# Minibinder mutants against an Rz1-like protein

The target is an Rz1-like protein/coil-containing protein.

Target sequence: MGQLNQFLMMNDCLTTSARETCYKTTRLLLIATTRELDMTNIQVEGLNKSIDQLIKNIDVIIAELSKEEIK

Starting binder: SPVSPRAKRELRAVRRRFVAIRDTARELREQDEERVRETGSEGIAEAFRARVRALRQKEREAEAGIRRVDRILAAL

The two are predicted to dock like this:
């Protein structure tokens, strides 16, 4: 068997397609995760806009009530 | 002057929409918290944690909106 053969087998396992497979798997996971994050970020933006509009709606209602009290 | 029934109806509708926002933000936050627990990547986990923080802030803002509407309705 010899040290050379054992070394080549260890280096082959360490330097063969294992790194490439890990890289491809990591890239695929990152792409899927990025798409999920993008979808949720769109929903968060929608919540922000809805909150802003509701605050404005309250302010309009308060202003209308204040006008009624002037009498 | 008597308080307008229209104003009360509008305030209650605003309250319902804040409740819906709170519940939606909570659901999304819980989903993101699960992603943090599921991932083995610290980089991915941090992205979801940042979003958990943003969604918790939206929950707090919606809850404050509910309280503000309730205070106005109680004063009427």
């Amino acid at each position: 068997m010899g040290q050379l053969n054992q070394f080549l087998m260890m280096n082959d396992c360490l330097t063969t397609s294992a790194r490439e497979t890990c890289y491809k798997t990591t890239r695929l996971l990152l792409i899927a995760t990025t798409r999920e994050l993008d979808m949720t970020n769109i929903q968060v933006e929608g919540l922000n806009k809805s909150i802003d509009q509701l605050i404005k709606n309250i302010d309009v209602i308060i202003a209308e009530l204040s006008k009624e009290e002037i009498k | 002057s008597p308080v307008s029934p229209r104003a009360k109806r509008e305030l209650r509708a605003v309250r319902r929409r804040f409740v819906a926002i709170r519940d939606t933000a909570r659901e999304l936050r819980e989903q993101d918290e699960e992603r943090v627990r599921e991932t083995g990547s610290e980089g991915i986990a941090e992205a979801f944690r940042a979003r958990v923080r943003a969604l918790r802030q939206k929950e707090r803002e919606a809850e404050a909106g509910i309280r503000r509407v309730d205070r106005i309705l109680a004063a009427l």

All structures and binding outcomes here are computational predictions, and none has been measured.

## Along the two binder helices

The first mutant changes the starting binder by Ala25Thr, at a helix 1 position where alanine only grazes target Leu47. With Ala25Thr, the design likely ranks alongside the start, which remains the running best. Threonine also just brushes Leu47. Elsewhere, binder Ile44 and Ala47 reach target Met9 and Met1 respectively, while some packing on target Glu36, Leu37 and Thr40 is lost. The slightly larger side chain appears to fit without adding anything useful.

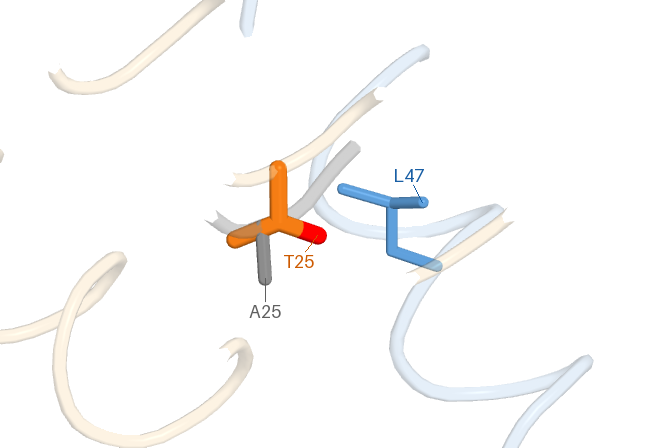
Binder Ala25Thr beside target Leu47, with the old side chain in gray, the new one in orange and the target residue in blue. Each close-up shows one of several predicted models, with close polar atoms joined by dashes; a bond that most other predictions lack is treated as absent in the text.

Glu10Tyr replaces a helix 1 glutamate that rests on target Ile61 and lies near the like charge of target Glu64. This mutant's predicted grip on the target is looser than before, so Glu10 stays. The tyrosine has no well-defined position in the model, and the contacts therefore do not explain the loss. Any relief from removing the negative charge is apparently outweighed.

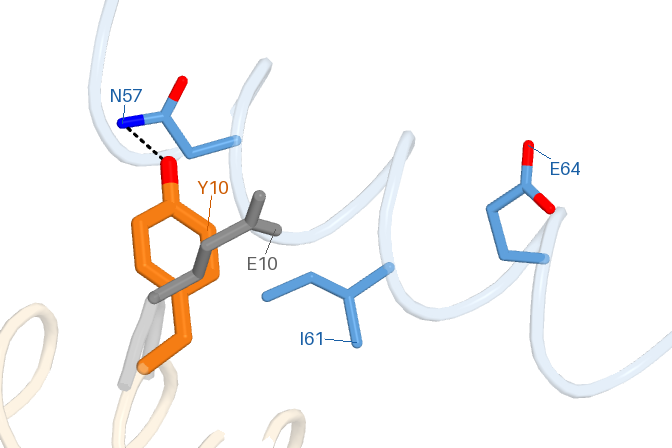
Binder Glu10Tyr with target Asn57, Ile61 and Glu64.

On helix 2, Leu55Phe puts an aromatic ring in place of a leucine that contacts target Val44. The change leaves modelled binding as is and is not kept. Phenylalanine spreads across target Thr40, Gln43, Val44 and Leu47. Binder Lys58 also reaches Leu47, but binder Ile21 loses it, so the ring may redistribute the packing more than improve it.

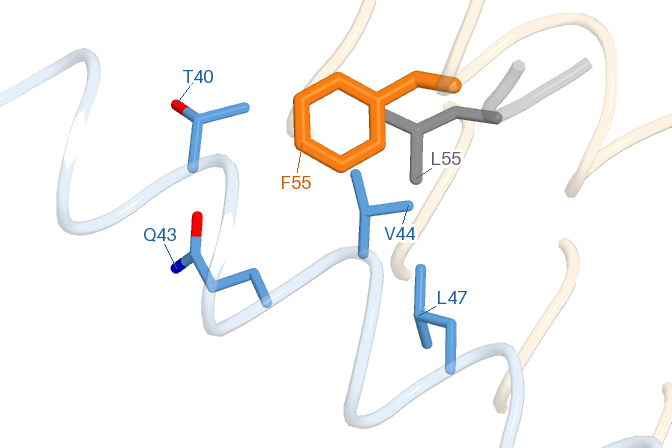
Binder Leu55Phe with target Thr40, Gln43, Val44 and Leu47.

Glu61Asp shortens an acidic side chain on helix 2 that has only a glancing contact with target Ile51. With this change, the binder likely ranks level with the running best, and Glu61 is retained. Aspartate is just as marginal against Ile51. The charge is preserved and there is little packing to lose, which probably explains the tie.

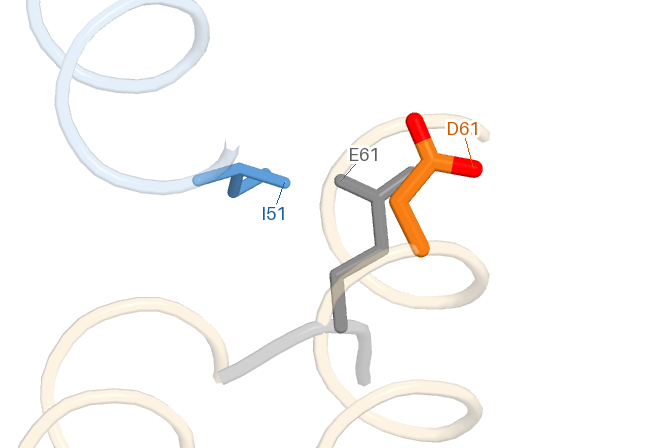
Binder Glu61Asp beside target Ile51.

Ile44Gln introduces a polar amide early in helix 2, where isoleucine lies against target Leu29 and Thr33. The mutant's computed grip is no tighter or looser than before, and the start remains the running best. Glutamine holds on to Thr33 but lets go of Leu29, suggesting that this hydrophobic contact contributes little.

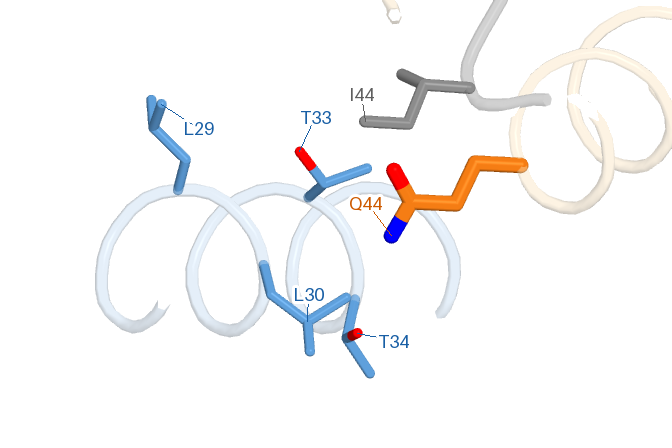
Binder Ile44Gln with target Leu29, Leu30, Thr33 and Thr34.

Val14Ile adds a carbon to a helix 1 side chain that sits against target Leu54 and Ile58. This change is predicted to strengthen binding, and the mutant becomes the running best. Isoleucine keeps both partners and extends to target Asn57, while binder Glu10 eases away from target Ile61. The likely reason for the gain is that a longer, similarly branched side chain fills the space over this largely hydrophobic patch more completely.

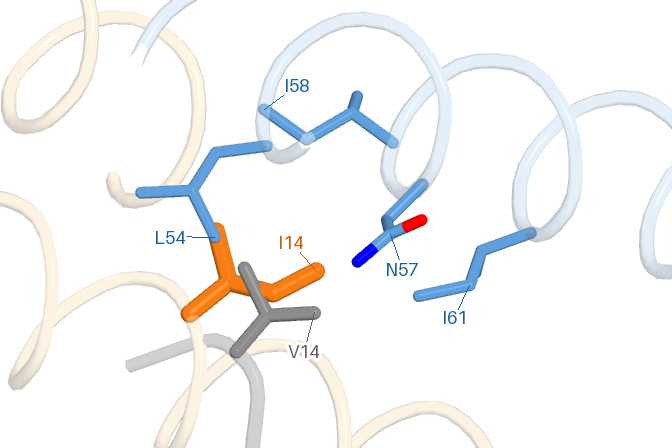
Binder Val14Ile with target Leu54, Asn57, Ile58 and Ile61.

## The connecting loop and the helix faces on either side

With Ile14 carried forward, Gly40His adds a side chain in the loop between the binder's helices, where glycine has no consistent contact with the target. The mutant likely ranks alongside the running best as a binder, so Gly40 stays. Histidine finds no lasting partner either. The loop seems to tolerate the extra bulk without putting it to use.

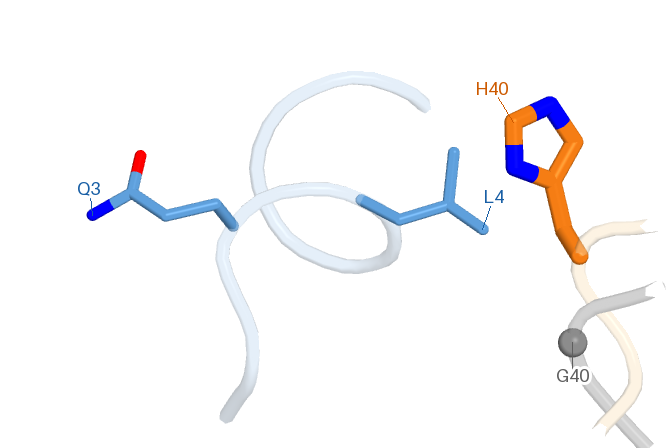
Binder Gly40His with target Gln3 and Leu4.

Leu11Met exchanges a branched helix 1 side chain, in contact with target Ile61, for a more flexible one. The predicted grip is about the same, and Leu11 is retained. Methionine touches both Ile58 and Ile61 of the target, and binder Glu10 settles back onto Ile61. Either hydrophobic residue probably covers this surface adequately.

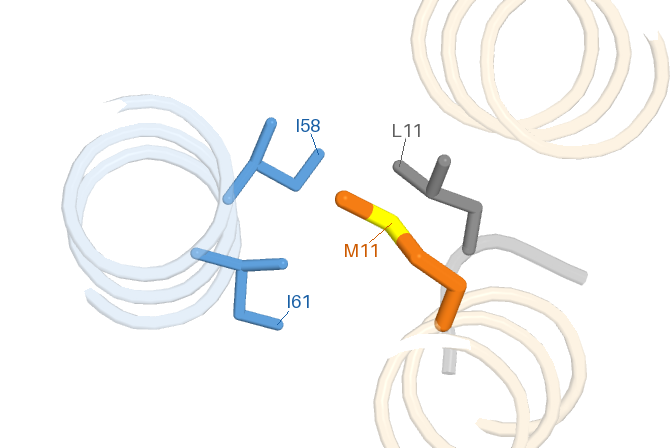
Binder Leu11Met with target Ile58 and Ile61.

Ile44Met returns to the start of helix 2, where the isoleucine of the running best now meets target Leu30 and Thr33. The change is expected to leave binding as is and is not carried forward. Methionine preserves those contacts and adds target Leu37. Since glutamine and methionine each tie with isoleucine, this position appears fairly indifferent to both polarity and reach.

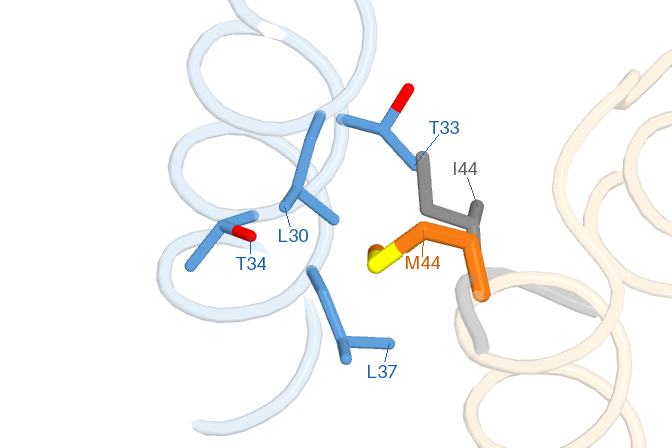
Binder Ile44Met with target Leu30, Thr33, Thr34 and Leu37, the old binder overlaid on the new pose.

Glu38Gln removes the charge from a residue at the end of helix 1 that touches target Met1. With Glu38Gln, the binder likely ranks even with the running best, which stands. Glutamine makes no persistent contact with the target. Chain ends are often mobile, so the contact with Met1 may be worth little.

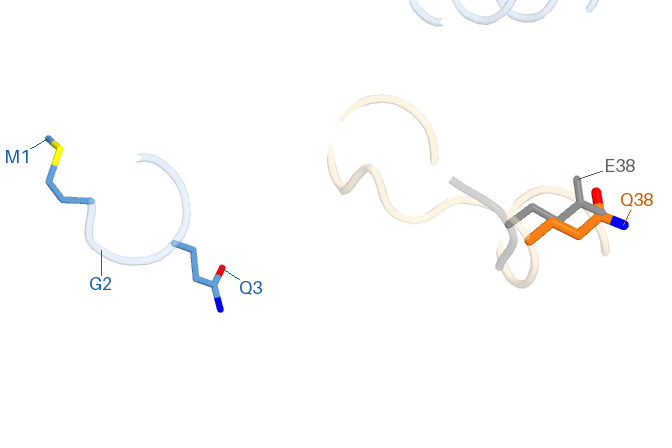
Binder Glu38Gln with target Met1, Gly2 and Gln3.

Phe48Leu puts a smaller, aliphatic side chain in place of a helix 2 ring that spans target Thr33 and Leu37. This mutant's modelled grip is looser than before, and Phe48 stays. Leucine reaches only Leu37, and the neighbouring binder Ala47 loses its own contact with that residue. The broad ring probably bridges adjacent turns of the target helix and helps seat this end of the binder, which leucine seems too small to do.

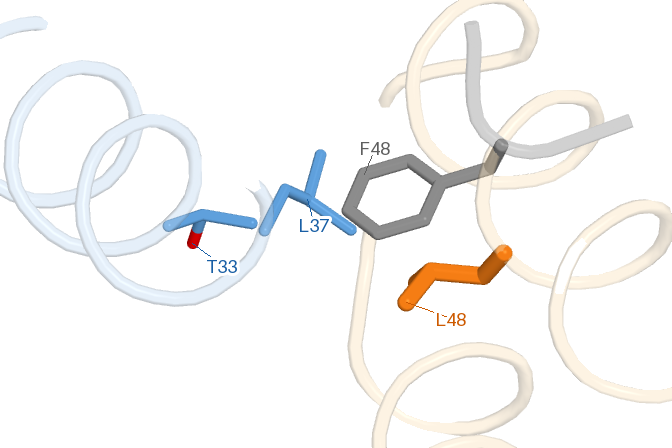
Binder Phe48Leu with target Thr33 and Leu37.

Glu38Trp places a large aromatic group where the binder's glutamate contacts target Met1. The change leaves predicted binding where it is, so Glu38 remains. Despite its size, tryptophan forms no stable contact with the target. An acid, an amide and an aromatic ring all fare alike here, suggesting that the position lies outside the working interface.

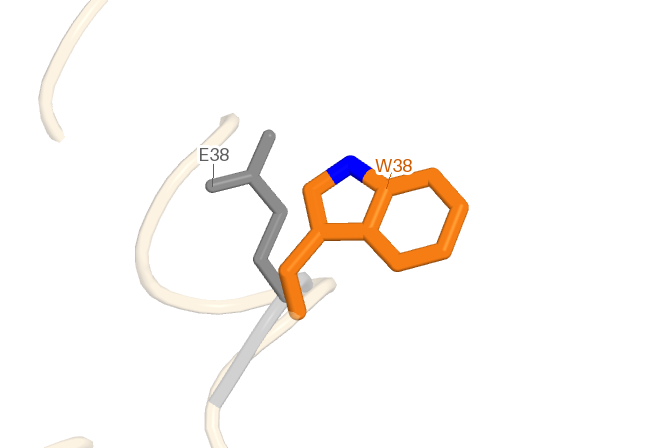
Binder Glu38Trp, the old binder overlaid on the new pose, with no target residue near enough to be drawn.

## Around the target's acidic residues

Ser4Ile replaces a small polar residue at the start of helix 1 that only skims target Glu68. With Ser4Ile, the design likely ranks above the running best as a binder and takes its place. The isoleucine itself just grazes target Leu65, but binder Ser1 gains a hydrogen bond to target Glu68, and the distant binder Phe48 picks up target Glu36. The local contact hardly explains the gain, which may come from a small shift in how the binder sits.

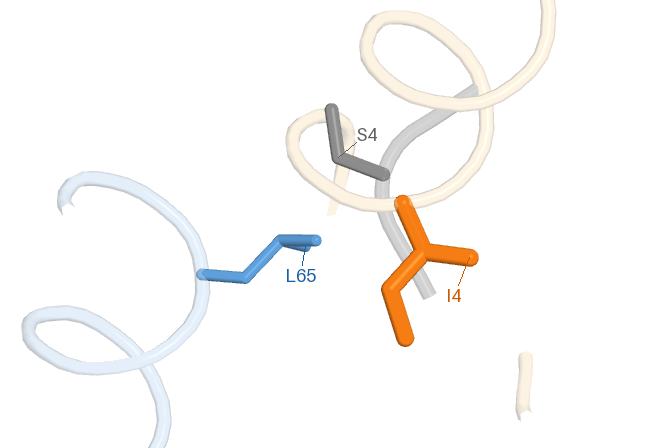
Binder Ser4Ile beside target Leu65, the old binder overlaid on the new pose.

On the binder carrying Ile4 and Ile14, Arg68Trp replaces a helix 2 arginine that lies against target Ile58 and forms a salt bridge with target Asp59. The mutant's predicted grip is far looser than before, and the change is dropped. Tryptophan contacts target Ile55, Ile58 and Ile62, but the salt bridge is gone. Wider hydrophobic contact apparently cannot replace the charge pair, and the rigid ring may also crowd Asp59 or shield it from water.

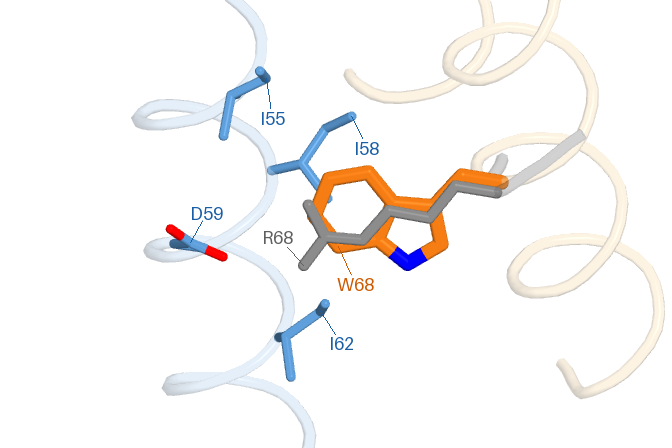
Binder Arg68Trp with target Ile55, Ile58, Asp59 and Ile62.

Arg68Ser swaps the same arginine, the partner of target Ile58 and Asp59, for a small polar residue. This change weakens computed binding, so Arg68 stays. Serine keeps no dependable contact with the target. Both replacements lose the salt bridge and both fare worse, which points to that pairing as important. The steeper drop with tryptophan suggests an added cost for ill-suited bulk.

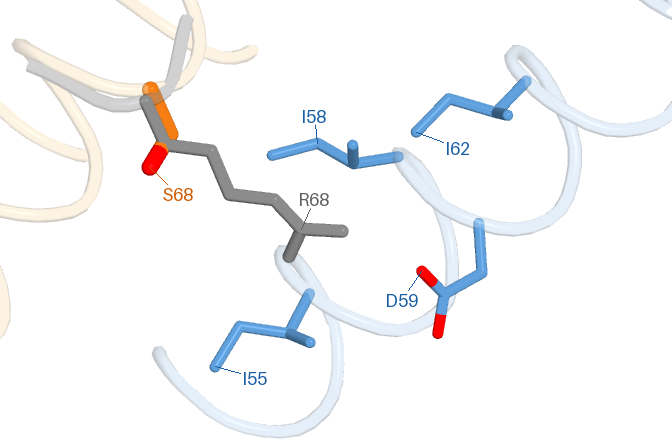
Binder Arg68Ser with target Ile55, Ile58, Asp59 and Ile62.

Glu10Arg reverses the charge of a helix 1 residue that, in the running best, only brushes target Ile61. With Glu10Arg, the binder likely ranks alongside the running best, and the change is not kept. Arginine rests on Ile61 and forms a salt bridge with target Glu64, as binder Arg6 now also does. These pairs may be too exposed to water to add much. Given the earlier loss with tyrosine, the position may suit a flexible charged side chain of either sign better than a ring.

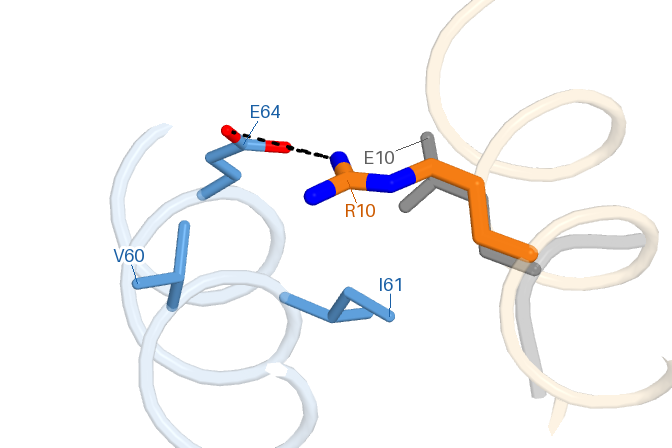
Binder Glu10Arg with target Val60, Ile61 and Glu64.

Asp32Lys reverses a charge late in helix 1, where aspartate has only slight contact with target Thr40. This mutant's predicted grip is far tighter than before, making it the running best. Lysine forms a salt bridge with target Glu36 and lies against Thr40. Further along, binder Phe18 gains target Ile51, and binder Ala54 and Lys58 gain target Val44, although binder Arg51 loses its hydrogen bond to Thr40. Replacing a short acid with a long base probably turns a poor charge match with Glu36 into an attraction, and it may also let the middle of the interface close more snugly.

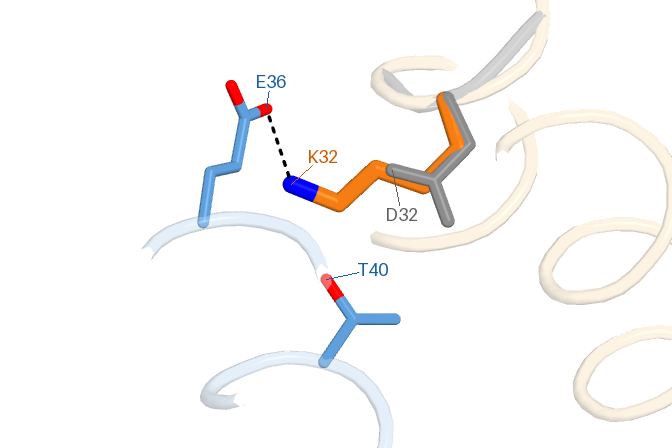
Binder Asp32Lys with target Glu36 and Thr40, the old binder overlaid on the new pose.

## The whole interface

The best design overall combines Ser4Ile, Val14Ile and Asp32Lys. It ranks far above the start in predicted binding, and its interface is modelled with confidence.

Final binder: SPVIPRAKRELRAIRRRFVAIRDTARELREQKEERVRETGSEGIAEAFRARVRALRQKEREAEAGIRRVDRILAAL

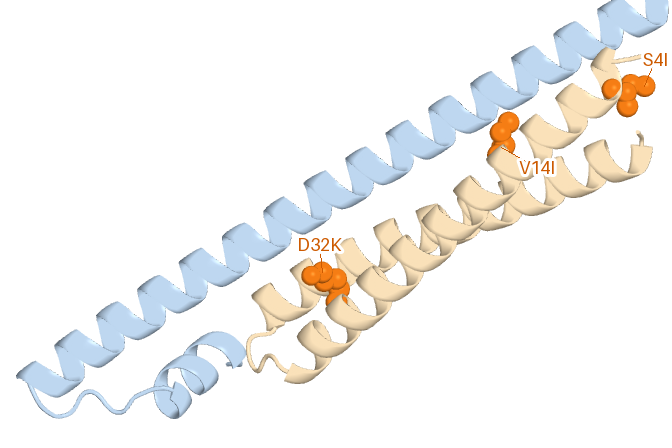
The whole final complex, with the target in pale blue, the binder in pale orange and the side chains that differ from the start as orange spheres.

The predictions favor a binder that covers the target's long hydrophobic stripe with well-fitted nonpolar side chains. Binder position 14 does better with isoleucine than valine against target Leu54 and Ile58, and position 48 does better with phenylalanine than leucine across target Thr33 and Leu37. Isoleucine is also favored over serine at position 4, perhaps indirectly. Binder Leu11 and Leu55 accept methionine and phenylalanine respectively without benefit. Binder Phe18, Ile21, Val69, Ile72 and Leu76 line the same stripe, although no mutant tests them.

The predictions also favor long, positively charged side chains at particular sites: binder Lys32 facing target Glu36, and binder Arg68 facing target Asp59. Charge pairing does not pay everywhere, since an arginine at binder position 10 reaches target Glu64 with no clear gain.

They disfavor aspartate at binder position 32, tyrosine at 10, trimming the ring at 48 to leucine, and giving up the arginine at 68, especially for a bulky aromatic. The changes tried at binder positions 25, 38, 40, 44 and 61 make little difference. Across the series, touching more of the target does not by itself improve predicted binding, and the size and charge of a side chain seem to matter according to the patch it faces.